# Minibinder design against ribosomal protein L17

Target, 50S ribosomal protein L17 from Candidatus Hepatoplasma crinochetorum: MANKNPAQRQSNVHDFARTERIERNQLTDLIIHEKLVTNHRKAKELQKRMDHLITIAKRDDLHGRREVAKVLRNVKVTVNKKEKTVLQKLFEDIAPKYKDRNGGYTRVLKYGNRKGDNSPISIIIFT

Starting binder, 91 residues: SPAERENRRVIRILRRLIRESRRMLREMDRNAGTTDEALKERILDQADDLVQRPLRAIQRASLRGVGADLVEEGWPLLFQLVAAVMEMRAQ

Backbone model:
Amino acid sequence: MANKNPAQRQSNVHDFARTERIERNQLTDLIIHEKLVTNHRKAKELQKRMDHLITIAKRDDLHGRREVAKVLRNVKVTVNKKEKTVLQKLFEDIAPKYKDRNGGYTRVLKYGNRKGDNSPISIIIFT
Amino acid sequence: SPAERENRRVIRILRRLIRESRRMLREMDRNAGTTDEALKERILDQADDLVQRPLRAIQRASLRGVGADLVEEGWPLLFQLVAAVMEMRAQ
Repeated sequence: MANKNPAQRQSNVHDFARTERIERNQLTDLIIHEKLVTNHRKAKELQKRMDHLITIAKRDDLHGRREVAKVLRNVKVTVNKKEKTVLQKLFEDIAPKYKDRNGGYTRVLKYGNRKGDNSPISIIIFT
Repeated sequence: SPAERENRRVIRILRRLIRESRRMLREMDRNAGTTDEALKERILDQADDLVQRPLRAIQRASLRGVGADLVEEGWPLLFQLVAAVMEMRAQ
């Protein structure tokens, strides 16, 4: 039997949860690889979120670590032959590079589309 | 189960598109700096037609939590492919 508001409720829940899962995965992958290809809109969204995470990580306090841990996946990565978490990489290896700069931690470059009906693609990299 | 079959399909597709992306990169490398404009345009068209598919395949596998090793291989490879296209366009 049909629910009174099935489409509206399901759509809102699925869209938000799915979008958040994708963004968390992409933020994690950006930290792992320090560069990422994605749709241009998502690249700009990631840029905003990554700038926020790096700003938090530069303070390097316990509250900030807890807040960032809610966003990043618990994944291991190798840095200088040592295994560490993605959280540790962000706080210990990435954020310190930007201690003397406020903002502008990433750059988005448009790939451009020659043909087709696809969303524009871009790359996002750390600067 | 249907979910397991879909997971295997997602992994199979991603593995195939990784291979296709590597082949495309090799072709682009072989023809780097070409003065044959028709060849250059054909190569760029082929690469552009490809790029969206591995992007979607990596995202799908990542969202489903399957093929972790392939996802980790795929991201740098896709970046290399995109970078190669952008470089060849600028020639």

The target site combines a helical face (R18 to H33), a strand surface (including L36, V37, T38, I121 and I123) and a loop carrying Y111 and R114. The binder meets it with helix 2 (E41 to L63 at the interface) and helix 3 (E72 to R89). All structures and binding changes here are computational predictions, not observations. Each mutant is built on, and compared with, the best design so far, called the reference. Edited positions always belong to the binder.

1. V51I and R89Y. V51 grazes target Y111 and I121, while R89 hydrogen-bonds to the backbone of target Y111 and G112 and rests against Y111 and R114. The pair is predicted to be severely damaging, leaving no reliable binding pose. Tyrosine probably cannot reproduce arginine's backbone bonds, though the bulkier isoleucine may contribute.

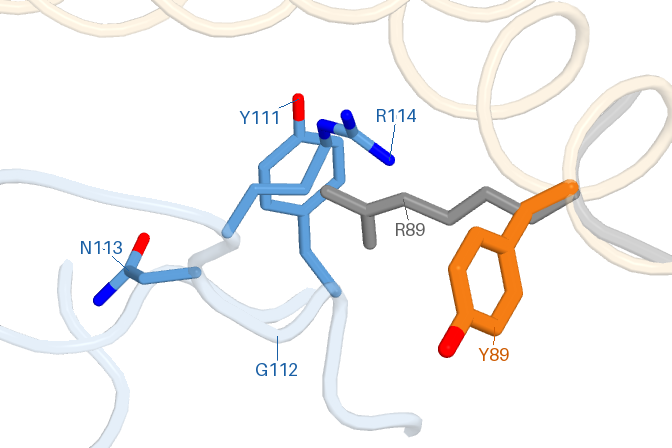
R89Y overlaid on the reference pose near target Y111, G112 and R114, with the old side chain gray, the new one orange and target residues blue. Dashes in these pictures mark polar contacts in a single prediction; the text goes by what most predictions agree on, which may be fewer bonds.

2. L55K and E72R. L55 lies against target T38 and I121; E72 hydrogen-bonds to target H33 and sits near the like-charged D29. This mutant underperforms badly in silico, and its placement is uncertain. Putting lysine's charge into a largely nonpolar contact is a plausible cause.

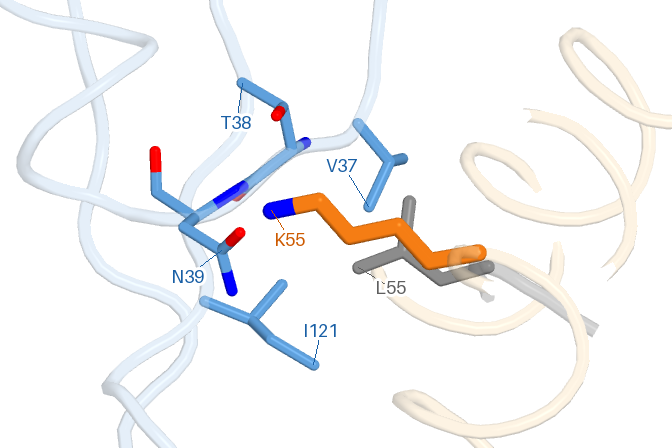
L55K overlaid on the reference pose, beside target T38 and I121.

3. L63Q and L78V. L63 leans on target R18 and R21, and L78 on target V37. The edits are expected to hurt greatly, and no dependable complex forms in the model. The shorter valine may fall short of V37, but glutamine's share is unknown.

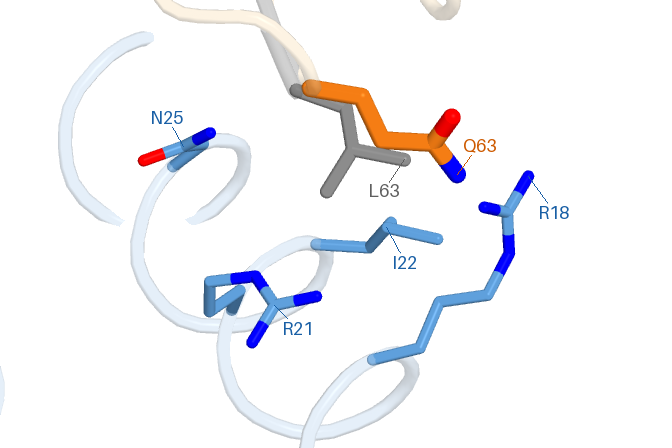
L63Q overlaid on the reference pose, near target R18, R21 and I22.

4. F79V and V82I. F79 covers target K35, V37, I123 and I125, and V82 touches target V37 and Y111. The combination is predicted to be highly damaging, with no settled pose. Valine likely leaves much of the ring's footprint bare, while isoleucine may crowd its neighbors.

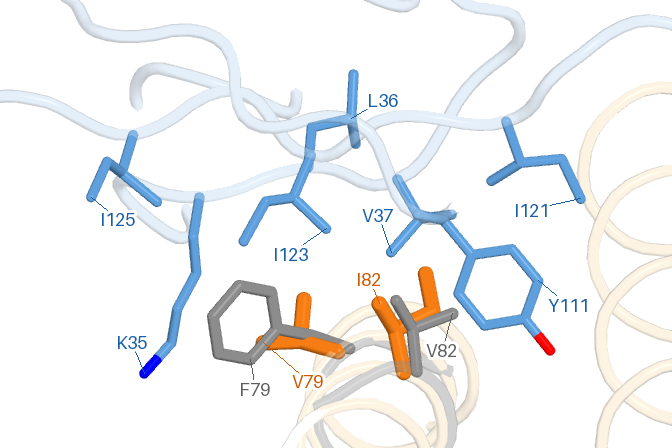
F79V and V82I overlaid on the reference pose, with target V37, Y111 and I123.

5. D45N and L63D. D45 only brushes target R114 and K115, and L63 contacts target R18 and R21. The pair is predicted to be tolerated, about level with the reference, and is not adopted. N45 has no lasting contact, and D63 touches target I22. Binder V51 gains contact with target I121, while binder D48 stops resting on R114. Position 63 apparently need not be hydrophobic.

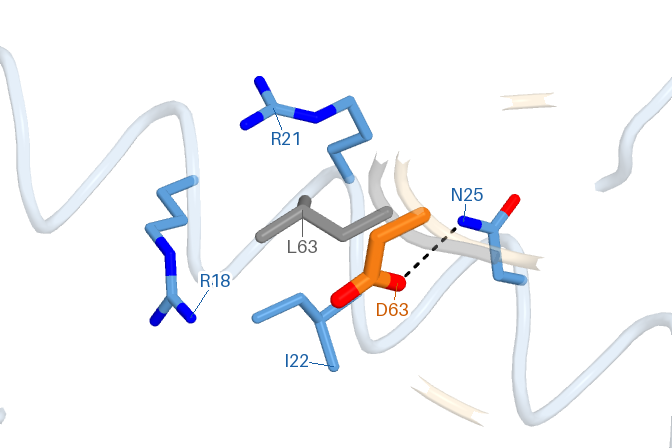
L63D among target R18, R21, I22 and N25.

6. E72N and R89M. E72 bonds to target H33 near D29, and R89 to the backbone of target Y111 and G112. These edits are expected to hurt badly, and the binder cannot be placed reliably. Methionine has much of arginine's length but no side-chain hydrogen-bond donor, which may matter more than the change at 72.

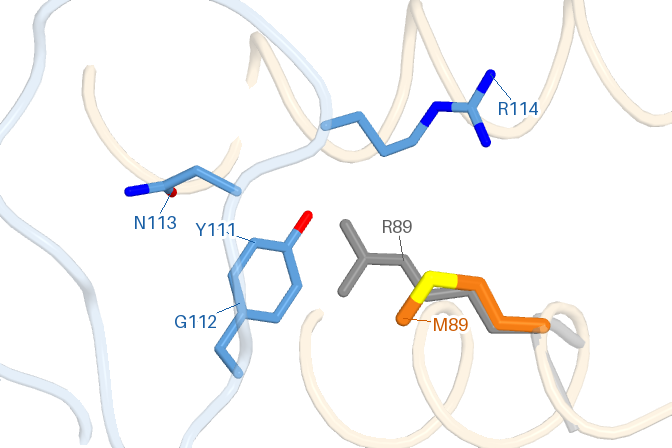
R89M overlaid on the reference pose, by target Y111, G112 and R114.

7. S62K and P76L. S62 hydrogen-bonds to target N25 through both side chain and backbone, and P76 sits against target H33. In silico the mutant underperforms by a wide margin, without a trustworthy pose. Both replacements are larger and may not fit against the target's helical face.

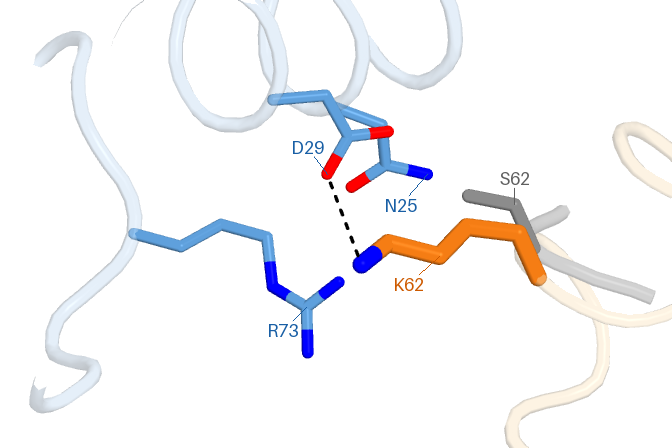
S62K with target N25, D29 and R73.

8. D48S and R56H. D48 hydrogen-bonds to target Y111 and lies along R114, whereas R56 has no persistent target contact. The result is predicted to be very damaging, and the binding mode becomes unclear. Serine probably lacks the reach and charge that suit aspartate to this basic loop.

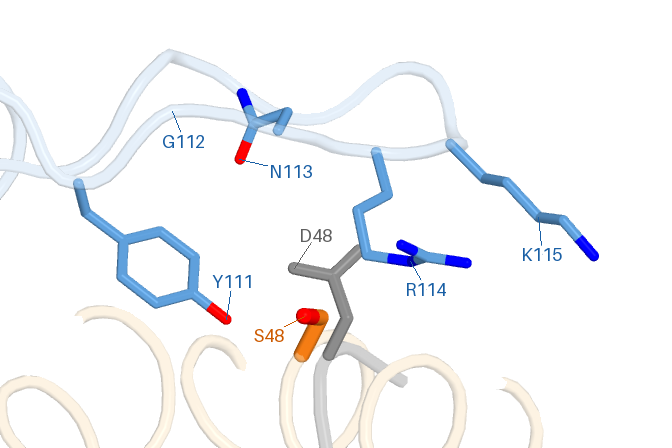
D48S overlaid on the reference pose, near target Y111, R114 and K115.

9. L63W and F79S. L63 rests on target R18 and R21, and F79 spans the strand surface around target V37 and I123. The pair is expected to hurt severely, yielding no credible pose. As in mutant 4, losing the phenyl ring may uncover a hydrophobic patch, although tryptophan's bulk could also interfere.

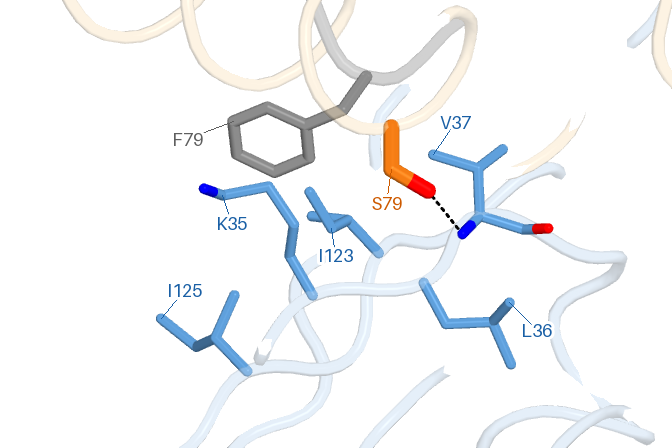
F79S facing target K35, V37, I123 and I125.

10. R56Q and Q59R. R56 makes no regular contact, while Q59 hydrogen-bonds to target T38. This mutant strongly underperforms in silico, with its position unresolved. Arginine at 59 may disrupt that bond and bring positive charge close to target K42.

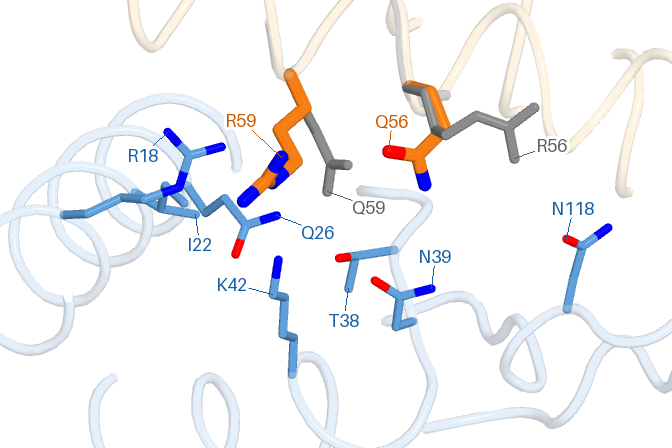
Q59R and R56Q overlaid on the reference pose, with target T38, N39 and K42.

11. W75F and V82I. Binder W75 hydrogen-bonds to target D29 and touches D29, H33 and L36; V82 meets target V37 and Y111. The edits are predicted to be heavily damaging, and no dependable pose emerges. Phenylalanine cannot donate a hydrogen bond to D29, but V82I, shared with mutant 4, is also a suspect.

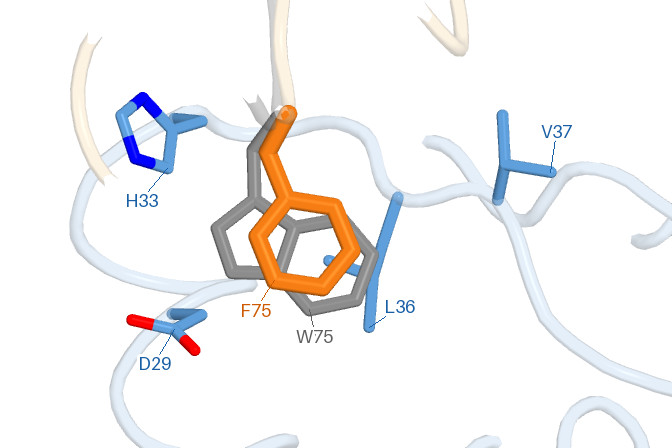
W75F overlaid on the reference pose, beside target D29, H33 and L36.

12. L63E and W75N. L63 lies against target R18 and R21, and W75 bonds to target D29 while covering H33 and L36. The mutant outperforms the reference by a wide margin in silico and replaces it. E63 forms a salt bridge with R18, touches target I22 and bonds to R21 through its backbone. N75 keeps the D29 bond and the L36 contact, while binder S62 loses its side-chain bond to target N25. Glutamate likely suits the arginine-rich surroundings, and a hydrogen-bond donor may matter more than bulk at 75, but neither edit is tested alone.

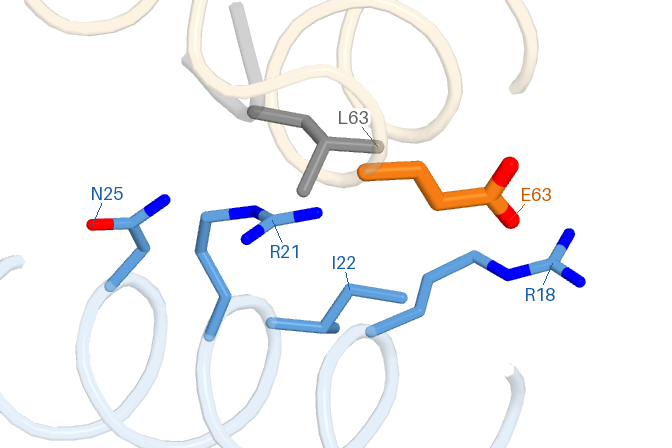
L63E with target R18, R21, I22 and N25.

13. E41R and R56A. Neither residue holds a steady target contact in the current reference. The pair is expected to hurt, though less than the earlier setbacks. Neither new side chain engages the target, so contacts do not explain the decline. Repulsion between R41 and target R114 is one possibility.

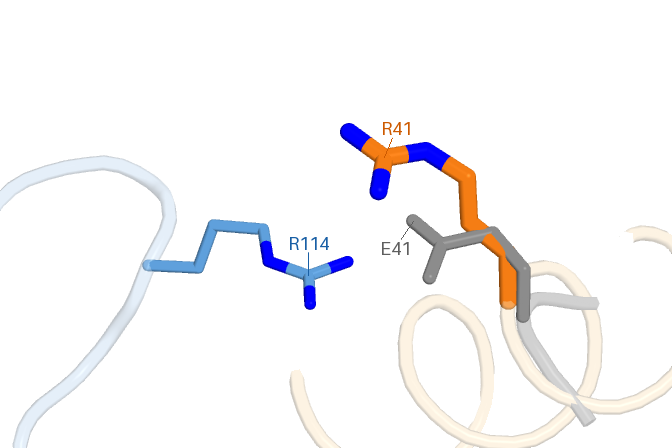
E41R and target R114.

14. G65W and R89Y. G65, in a binder loop, grazes target R21, while R89 bonds to the backbone of target Y111 and G112. The mutant is predicted to be severely damaging and cannot be positioned with confidence. R89Y again accompanies a large loss, though replacing a flexible glycine with tryptophan could itself strain the loop.

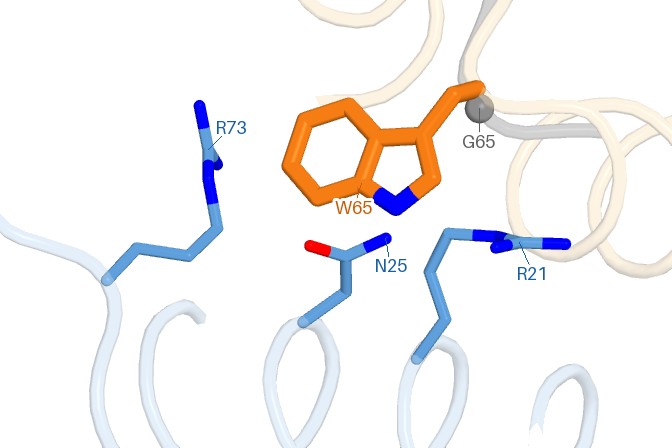
G65W overlaid on the reference pose, near target R21, N25 and R73.

15. E63P and V82F. E63 interacts with target R18, R21 and I22, and V82 with target V37 and Y111. The edits are expected to hurt greatly, leaving the pose in doubt. Proline removes the salt bridge and may distort the end of helix 2, while phenylalanine may overfill valine's space.

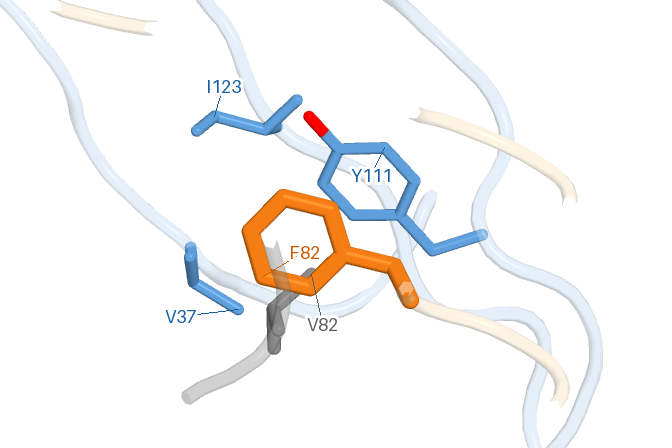
V82F among target V37, Y111 and I123.

16. S62Y and V82G. S62 now only skims target R21, I22 and N25; V82 rests on target V37 and Y111. In silico this mutant underperforms badly, with no reliable arrangement. Tyrosine may be too large at 62, and glycine both removes a nonpolar contact and tends to destabilize helices.

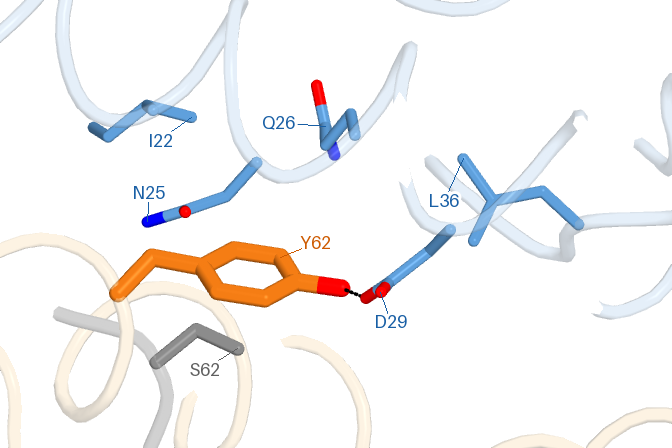
S62Y beside target I22, N25, Q26 and D29.

17. D49S and E72R. D49 lightly touches target K115, and E72 now only brushes target D29 and H33. The pair is predicted to be advantageous and becomes the reference. R72 forms a salt bridge with D29 and lies against target I32, while S49 has no lasting contact. Binder D48 gains a bond to the R114 backbone, Q59 reaches target K42, and S62 regains its N25 bond, although E63 no longer rests on R18. Charge complementarity at D29 is the likeliest benefit. E72R also appeared in mutant 2, which points toward L55K as the problem there, though the background differs.

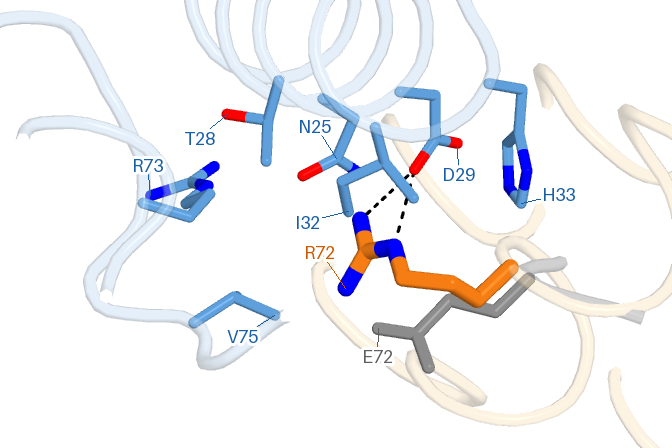
E72R with target D29, I32 and H33.

18. L50V and Q59E. L50 has no regular target contact, while Q59 hydrogen-bonds to target T38 and N39 and touches K42. The mutant is expected to hurt substantially. V50 stays clear of the target, and E59 merely grazes N39. Binder F79 gains target I125, but the E41 salt bridge and D48 backbone bond to R114 disappear, as does V51's contact with I121. Together with mutant 10, this suggests that position 59 needs glutamine's neutral amide, which both donates and accepts hydrogen bonds.

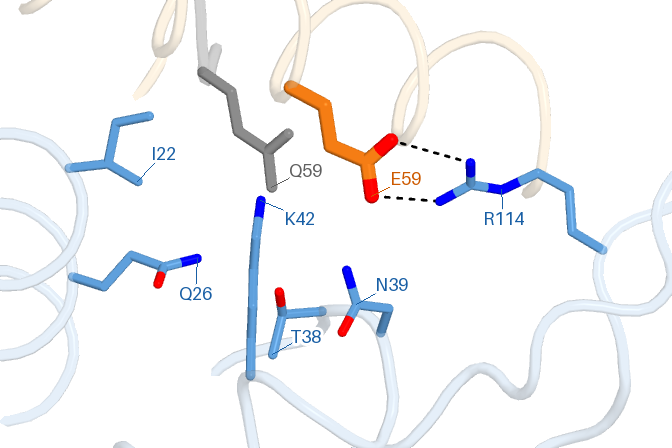
Q59E near target T38, N39 and K42.

19. V51I and R72A. V51 touches target I121, and R72 pairs with target D29 and contacts I32. These edits are predicted to be strongly damaging. I51 shifts to target Y111, and A72 only skims H33. Binder E63 regains contact with R18, but D48 loses its R114 backbone bond and Q59 its K42 contact. Losing the D29 salt bridge probably matters, although V51I also featured in the large loss of mutant 1.

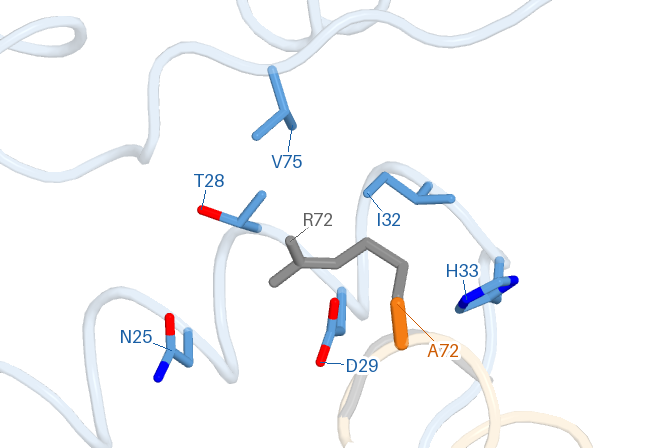
R72A with target D29, I32 and H33.

The best design overall is mutant 17, which carries D49S, L63E, E72R and W75N. It far outperforms the starting binder in silico, and its interface is modelled with confidence.

Final sequence: SPAERENRRVIRILRRLIRESRRMLREMDRNAGTTDEALKERILDQADSLVQRPLRAIQRASERGVGADLVREGNPLLFQLVAAVMEMRAQ

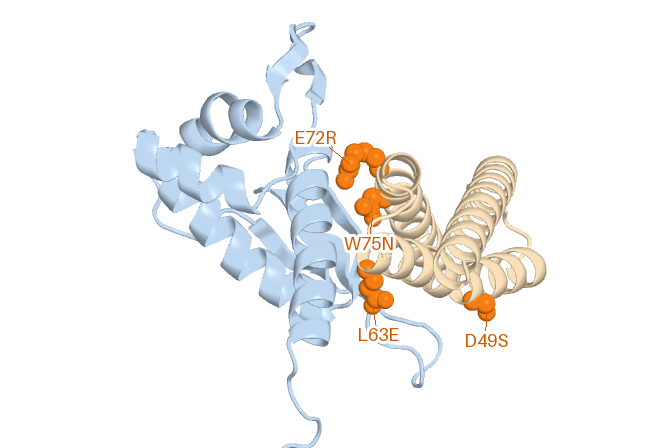
The final complex, with the target pale blue, the binder pale orange and side chains that differ from the start as orange spheres.

The predictions favor a hydrophobic center with well-matched polar edges, though paired edits make each position's role an inference. Over the target's strands, binder L55, L78, F79 and V82 cover T38, V37, I121 and I123, with a ring preferred at 79 and valine at 51 and 82. At the Y111–R114 loop, the favored arrangement has acids at binder 41, 45 and 48, nonpolar V85 and M86 against Y111, and arginine at 89 to bond to the target backbone.

Along the target's helical face, the models favor a small polar residue at binder 62 for N25, glutamate at 63 near R21 and I22, and arginine at 72 with asparagine at 75 to engage D29. Glutamine at 59 serves target T38 and N39. The changes to avoid, on these predictions, are charge at 55 or 59, bulk at 62 or 65, proline at 63, shrinking 78 or 79, resizing 82, and removing hydrogen-bond donors at 75 or 89.